The target was a carboxypeptidase regulatory-like domain-containing protein from a Planctomycetota bacterium, possibly just one domain of it. Its site spanned several strands bearing aromatic side chains, together with neighbouring loops.

Target sequence: MTCTVFGTVYDSGSTVLTAAVVSTPNVNVNNASGSYYFQTATSGTFNVTATCANYVQQTIAVPVANGQSKSQDFHLTHV

The binder was an antibody Fv, numbered sequentially along each chain: VH: EVQLQQSGPELVKPGASVKISCKASGYTSPFFDINWMKQSPEKSLEWIGEIMNFLDLRTDNQKFKAKATLTVDKSSSTAYMQLKSLTSEDSAVYYCAREDDDYWGQGTSVTVSS VL: DIVLTQSPASLAVSLGQRATISCRASESVNEFGKDYLQWYQQKPGQPPKVLIYAANKLQSGVPARFSGSGSGTDFSLNIHPVEEDDIAMYFCQQFVQNPKTFGGGTKLEIK

Backbone model:
């Protein structure tokens, strides 16, 4: 069953960081203007990392149940 | 703030179809994931299915597979649910909700009268 | 399908006392150390509102007198102290597997 994670990367407020890149090991992540999604065939906990120039990167552990979707937003702190 | 605005109440005859809309606003993300629920007059809640606008992905509860069709308008933040071949058992309040089920629309009352 | 059995179906509690609502799942709702169980409050004419997520975590803006406990298959919602504003229907929901399912609901009244 397909598991889906998606979300948006913001600064410490509510401004979308359109240059942000989200990644997780062993999975192709689709990024578009600060929003992202990925799908996997297996449930699990995914270490999802958001990066953006001039911001401190953040990694969040995202548990996704079998066949479910999960929204995970990021709020990055400016260096 | 996120808001889910559903279309208004429907009074319909048996055998007809209805199409309920759920328009999302206040999202900064172009991606959303909408769940649909039925609440019967005796208040029981049932999950109908889920649809994502970014993957054209639809997941149905098998109980509702023949009854309900979920769609999205990819150019807008609007999800739709069509209910067909209506009977009195379809009379209920129908809700849309965000994928975490933390923002629910106001509900759409469907009344099927003979 | 995972069946969620709520008890009691209705509950009358004096102001200031404790209300306890049980939700029992026919299968574990735990996956990778997380319980995929939420609690909702629904007042008349309103959509359900999340109170508790991940079995025991308080949703933002929800009063601390609401709490959730349990794991795996046995869960409880506690309200202490009960206030008049708490008159509502309460539901549990699992989403560890499809179809997502709800408990039958518990009506809370003040006696």
């Amino acid at each position: 069953m397909t598991c889906t994670v998606f979300g948006t990367v913001y600064d410490s407020g509510s401004t979308v960081l359109t240059a942000a890149v989200v990644s997780t090991p062993n999975v192709n992540v689709n990024n578009a203007s600060g929003s992202y999604y990925f799908q996997t065939a297996t449930s699990g906990t995914f270490n999802v990392t958001a990066t953006c120039a001039n911001y401190v990167q953040q990694t969040i552990a995202v548990p996704v149940a079998n066949g479910q979707s999960k929204s995970q937003d990021f709020h990055l702190t400016h260096v | 703030e996120v808001q889910l605005q559903q279309s208004g109440p429907e009074l319909v005859k048996p055998g007809a179809s209805v199409k309920i809309s759920c328009k999302a606003s206040g999202y900064t993300s172009p991606f959303f994931d909408i769940n649909w629920m039925k609440q019967s007059p005796e208040k029981s809640l049932e999950w109908i299915g889920e649809i994502m606008n970014f993957l054209d992905l639809r997941t149905d509860n098998q109980k509702f597979k023949a009854k309900a069709t979920l769609t999205v308008d990819k150019s807008s933040s609007t999800a739709y649910m069509q209910l067909k071949s209506l009977t009195s058992e379809d009379s209920a309040v129908y809700y849309c909700a965000r994928e975490d089920d933390d923002y629910w629309g106001q509900g759409t009352s469907v009344t099927v009268s003979s | 399908d995972i069946v969620l059995t709520q008890s009691p179906a209705s509950l009358a509690v004096s102001l200031g006392q404790r209300a306890t609502i049980s939700c029992r799942a026919s299968e574990s709702v735990n996956e990778f150390g997380k319980d995929y169980l939420q609690w909702y409050q629904q007042k008349p004419g309103q959509p359900p509102k999340v109170l508790i997520y991940a079995a025991n975590k308080l949703q933002s803006g929800v009063p601390a007198r609401f709490s959730g406990s349990g794991s795996g298959t046995d869960f409880s919602l506690n309200i202490h102290p009960v206030e008049e504003d708490d008159i509502a229907m309460y539901f549990c929901q699992q989403f560890v597997q499809n179809p997502k399912t709800f408990g039958g609901g518990t009506k809370l009244e003040i006696k």

All structures and effects on binding here were computed, so they are plausible estimates rather than measurements.

Initially, VH lay across the strands around target F6, Y10 and Y37, while VL reached the regions around target S43 and A65. Each variant was compared with the parent sequence, meaning the best design up to that point.

With VH F31R, predicted binding went down. In CDR-H1, F31 had rested against target S35, Y36 and Y37. Arginine replaced that ring with a flexible, charged side chain, probably a poor match for an aromatic patch, and the variant could not be placed reliably.

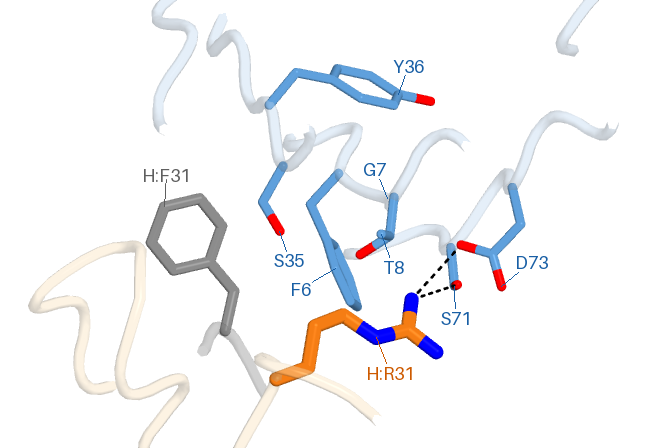
VH F31R near target F6, S35 and Y36, with the old side chain gray, the new one orange and target residues blue. Dashes in these pictures mark polar contacts in a single prediction; the text counts only contacts that most of the models share.

The VH F54Q and D100L variant was predicted to associate less readily. F54 in CDR-H2 had covered target T4, F6 and Y37, while D100 in CDR-H3 had formed a salt bridge with target K70. Losing either the ring or the charge could have mattered, but no dependable pose emerged.

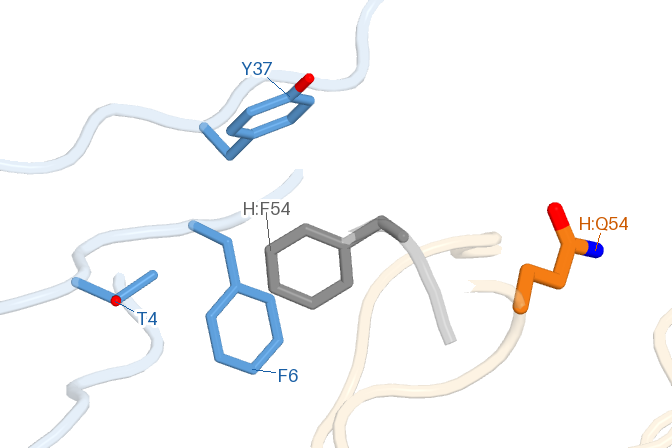
VH F54Q overlaid on the earlier pose, with target T4, F6 and Y37.

VH T28S with D33E was expected to leave the binder about as able to bind, and the parent sequence stayed. These CDR-H1 positions kept their hydrogen bonds to target Y10 and S69, respectively, but lost their packing against Y10 and F6, apparently at little net cost.

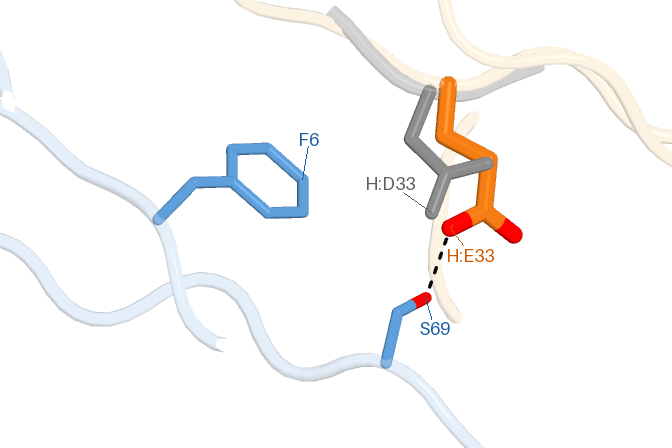
VH D33E beside target F6 and S69.

VH F31N with VL K100F produced looser predicted binding. Small, polar asparagine probably could not replace the ring against target S35, Y36 and Y37. However, the pose was uncertain, and phenylalanine in CDR-L3, where K100 had only grazed target Q68, might also have contributed.

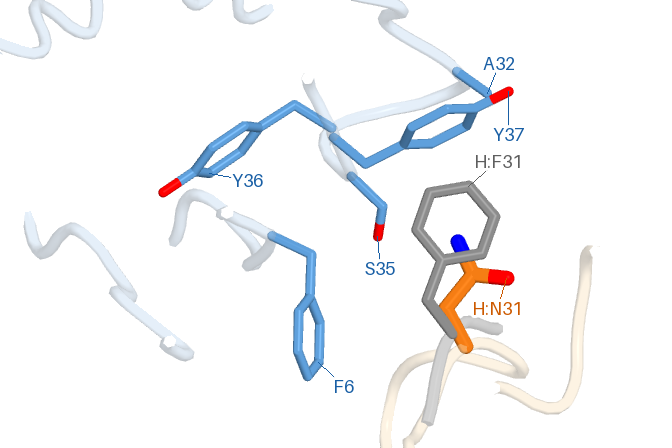
VH F31N overlaid on the earlier pose, near target S35, Y36 and Y37.

When VH F54Y was made alone, predicted binding fell. The edit added just a hydroxyl to the ring lying against target T4, F6 and Y37. That polar group may have been awkward to accommodate, though there was no trustworthy pose to show why.

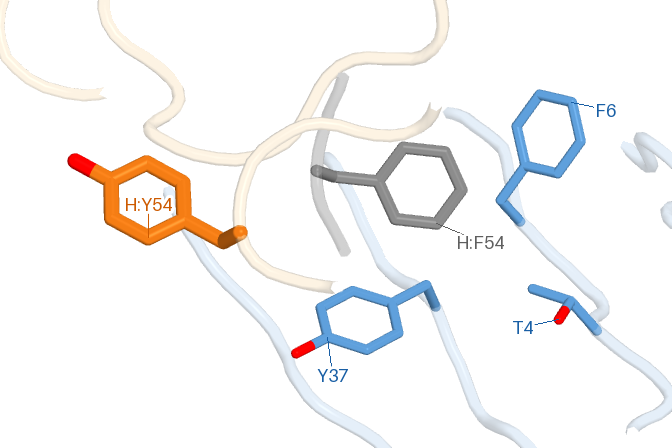
VH F54Y beside target T4, F6 and Y37.

The variant combining VH D100G and VL Y36R was modelled as associating less readily. Glycine removed the charge paired with target K70. Arginine replaced a CDR-L1 tyrosine that had leaned on target A65 and hydrogen-bonded to the backbone of P63 and A65. The pose was unresolved, and either loss could have been responsible.

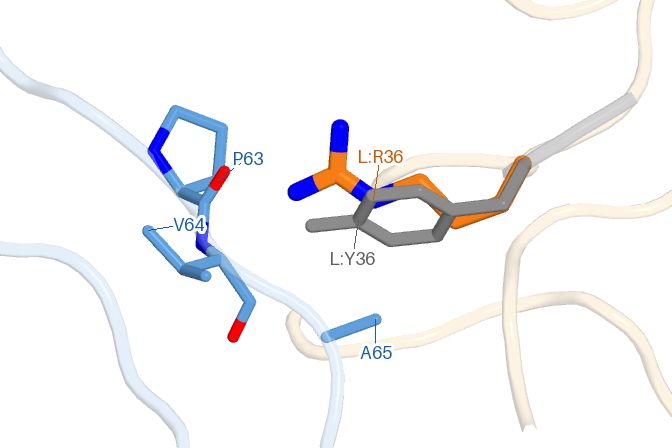
VL Y36R overlaid on the earlier pose, with target P63, V64 and A65.

VH E99D with VL Y36W was predicted to leave the binder better able to bind, and both edits entered the parent sequence. Tryptophan traded the backbone hydrogen bonds for packing across target P63, V64 and A65, a nonpolar stretch that plausibly suited its broader ring. In CDR-H3, E99 had skimmed target F6, S69 and S71, whereas the shorter aspartate skimmed only S69. Neither edit's contribution was isolated.

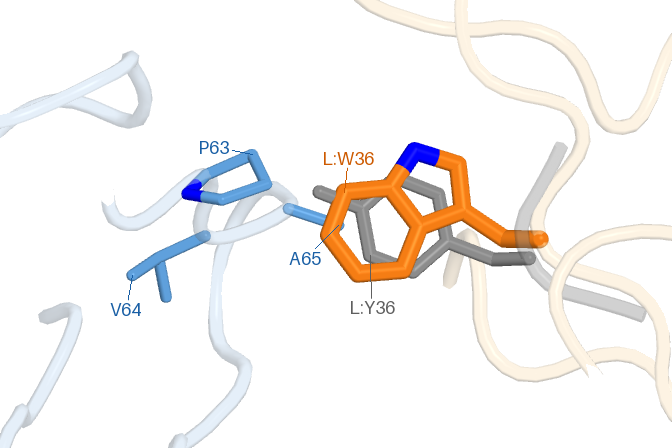
VL Y36W beside target P63, V64 and A65.

VL K34Y produced much tighter predicted binding and was carried forward. This CDR-L1 lysine had scarcely reached target P63, but tyrosine settled against it, as aromatic rings often do with proline. Nearby, VL F32 gained packing against target P63 and V64, and VL E31 gained a hydrogen bond to the backbone of target N66. The single edit seemed to seat the surrounding loop better.

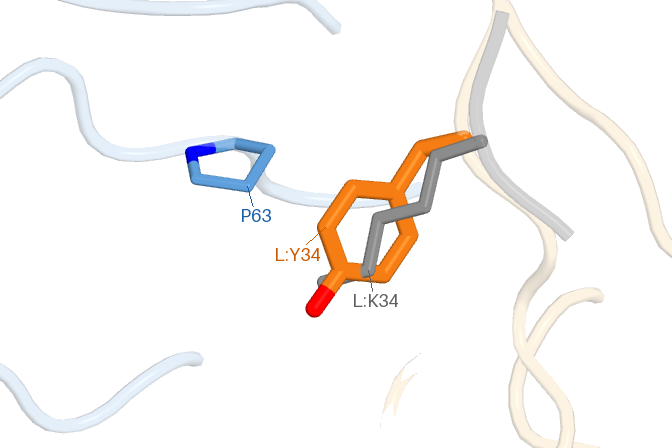
VL K34Y beside target P63.

With VL W36R and N98S, predicted binding dropped sharply. The pose shifted, and arginine left the nonpolar stretch to hydrogen-bond with target Q72 and the S71 backbone, close to the like charge of K70. Serine in CDR-L3 lost the asparagine's hydrogen bond to target Q68, and VL E31 lost its bonds to target S43 and N66. The new contacts apparently could not compensate.

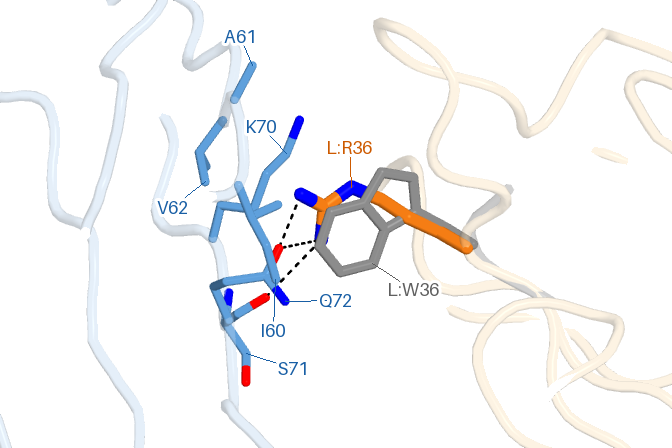
VL W36R near target K70, S71 and Q72, with the old binder overlaid on the new pose.

The VH F31D and F32Y variant was predicted to associate far less readily. F32 had only brushed target F6, whereas F31 had covered target S35, Y36 and Y37. Burying a carboxylate there would probably be costly, but with paired edits and no reliable pose, the cause remained uncertain.

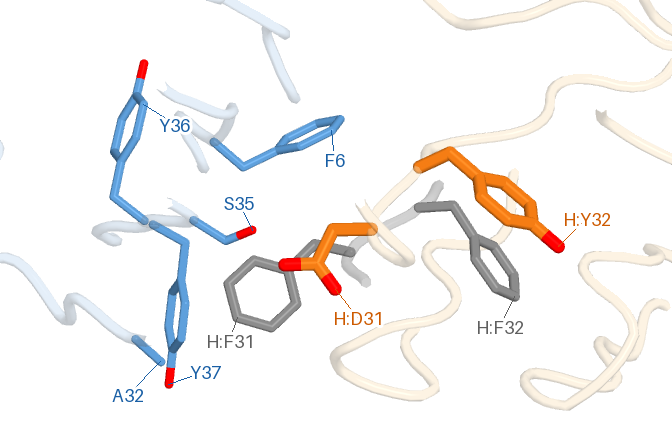
VH F31D and F32Y near target F6, S35, Y36 and Y37.

VL V96I with K100V was expected to leave the binder much less able to bind. Before and after, these CDR-L3 positions made only glancing contact around target A65, N66 and Q68, which did not explain the result. The harm may have been indirect: although VH D99 gained a hydrogen bond to target S69, VL E31 lost its bond to target N66, and VL F32 lost its packing against target P63 and V64.

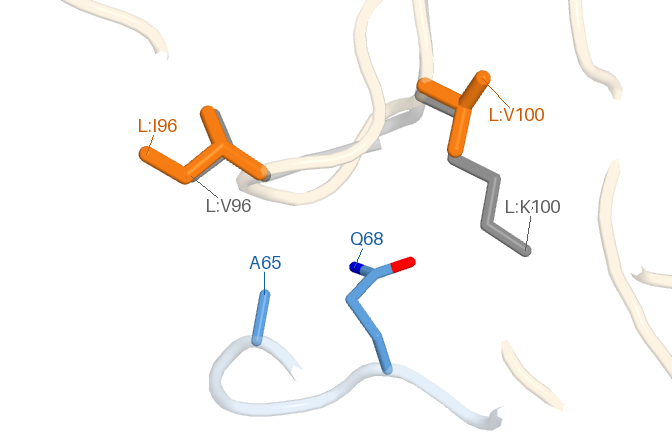
VL V96I and K100V beside target A65 and Q68.

VH S29R with VL F95Y produced tighter modelled binding, and both were kept. In CDR-H1, serine had by then been hydrogen-bonding to target T8, while the longer, positive arginine reached target D73 to form a salt bridge. VL position 95, in CDR-L3, stayed in faint contact with target A65 and Q68. The salt bridge was the more visible explanation, but it was not tested alone.

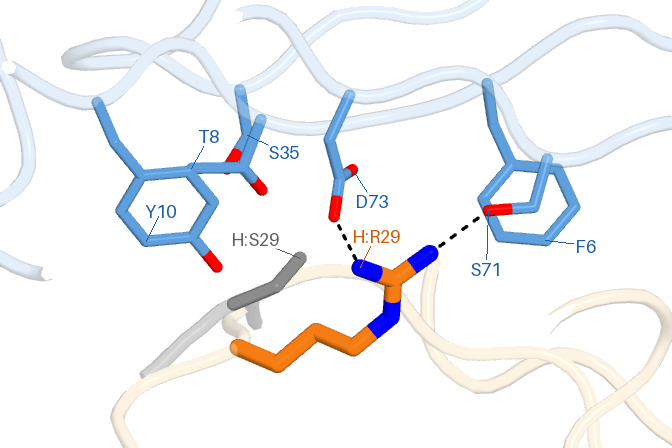
VH S29R near target T8, Y10 and D73.

When VL W36Y and K100Y were made together, predicted binding fell steeply. Returning to tyrosine shrank the ring that had spanned target P63, V64 and A65, while the other edit added a ring near target Q68. No convincing pose emerged. The result fitted a preference for W36, although every variant replacing VL K100 had also fared worse.

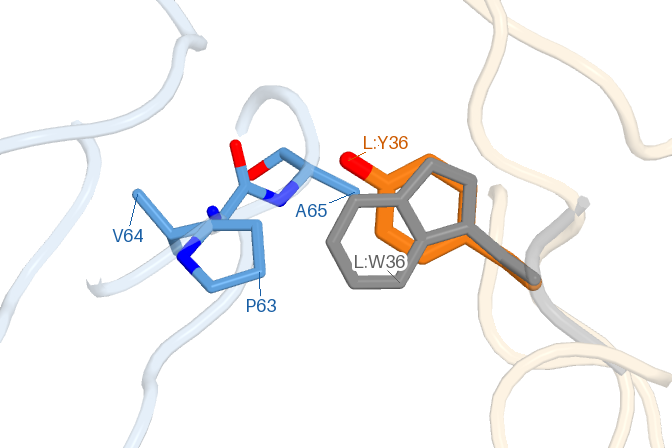
VL W36Y overlaid on the earlier pose, with target P63, V64 and A65.

The variant pairing VH F54Y with VL E31A was predicted to associate much less readily. Tyrosine retained the packing against target T4, F6 and Y37, so those contacts revealed no defect. Alanine lost the glutamate's hydrogen bonds to target S43 and the N66 backbone, along with its packing against N66. That loss plausibly mattered, but F54Y had already been unfavorable alone.

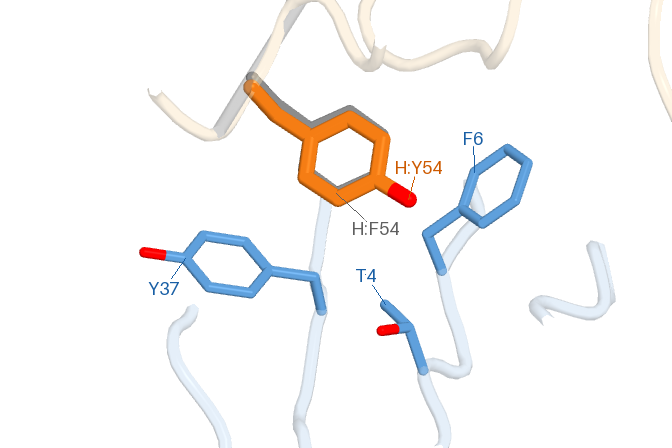
VH F54Y with target T4, F6 and Y37.

VH D33V with I34M was computed to leave the binder better able to bind, and both joined the parent sequence. Valine stayed against target F6 but gave up the hydrogen bond to S69, while position 34 made no consistent target contact either way. VH D99 gained packing against target F6 and S71, as VH E50 lost its bond to S69 and VH D100 its packing against K70 and S71. A nonpolar neighbour may have suited F6 better, though methionine could have helped from within the antibody.

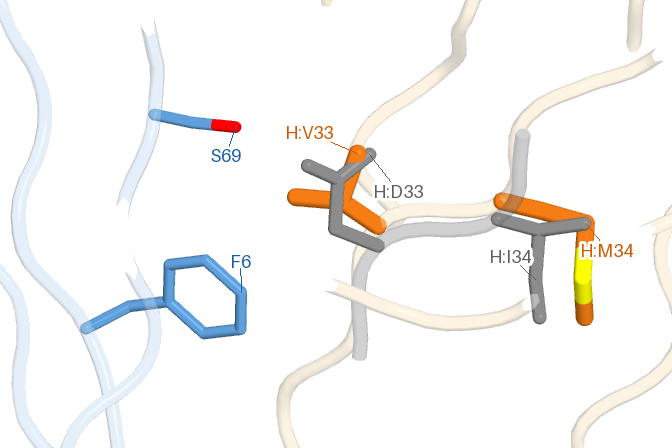
VH D33V and I34M with target F6 and S69.

VH F31D with VL F32W produced far looser predicted binding. Aspartate only grazed target F6 and S35, abandoning Y36 and Y37. Tryptophan stayed against target S43 and G44 and added hydrogen bonds to S43, but no longer covered P63 and V64. Other VH contacts were both gained and lost. Reduced aromatic packing in both chains was a likely cause.

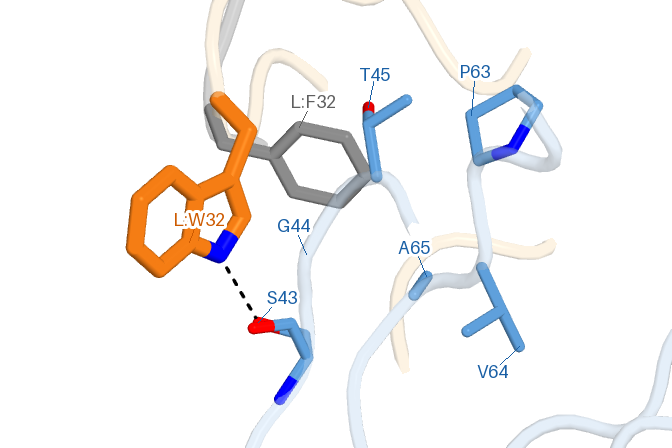
VL F32W near target S43, G44, P63 and V64.

The best design carried VH S29R, D33V, I34M and E99D with VL K34Y, Y36W and F95Y. It was predicted to bind far better than the starting design, with a confidently modelled interface.

Final sequence: VH: EVQLQQSGPELVKPGASVKISCKASGYTRPFFVMNWMKQSPEKSLEWIGEIMNFLDLRTDNQKFKAKATLTVDKSSSTAYMQLKSLTSEDSAVYYCARDDDDYWGQGTSVTVSS VL: DIVLTQSPASLAVSLGQRATISCRASESVNEFGYDWLQWYQQKPGQPPKVLIYAANKLQSGVPARFSGSGSGTDFSLNIHPVEEDDIAMYFCQQYVQNPKTFGGGTKLEIK

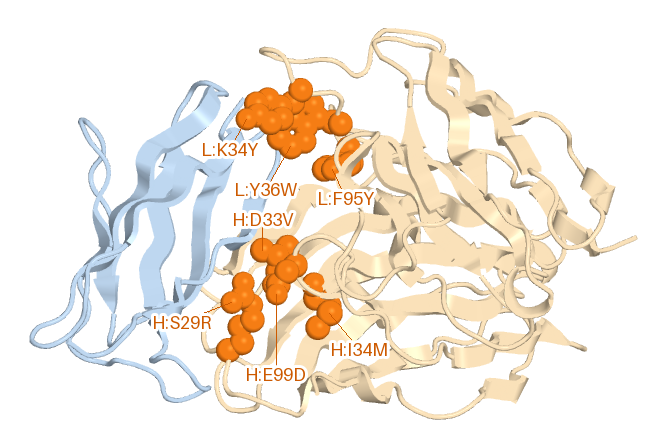
The whole final complex, with the target pale blue, the binder pale orange and side chains that differ from the start as orange spheres.

Overall, the predictions favored aromatic packing on two target patches. On the strands, phenylalanines at VH 31 and 54 covered the surface around target F6, Y36 and Y37, with nonpolar VH V33 alongside. Across target P63, V64 and A65, the preferred residues were VL F32, Y34 and W36, with Y34 the only gain isolated by a single edit.

Around those patches, the favored design supplied complementary charges, VH R29 for target D73 and VH D100 for target K70. It also kept hydrogen-bonding partners, VL E31 for target S43 and N66 and VL N98 for target Q68. The predictions argued against charged or small polar residues at VH 31 and even an added hydroxyl at VH 54. On the weaker evidence of paired edits, they also disfavored arginine at VL 36 and replacing VL V96 or K100, despite how little those last residues touched the target.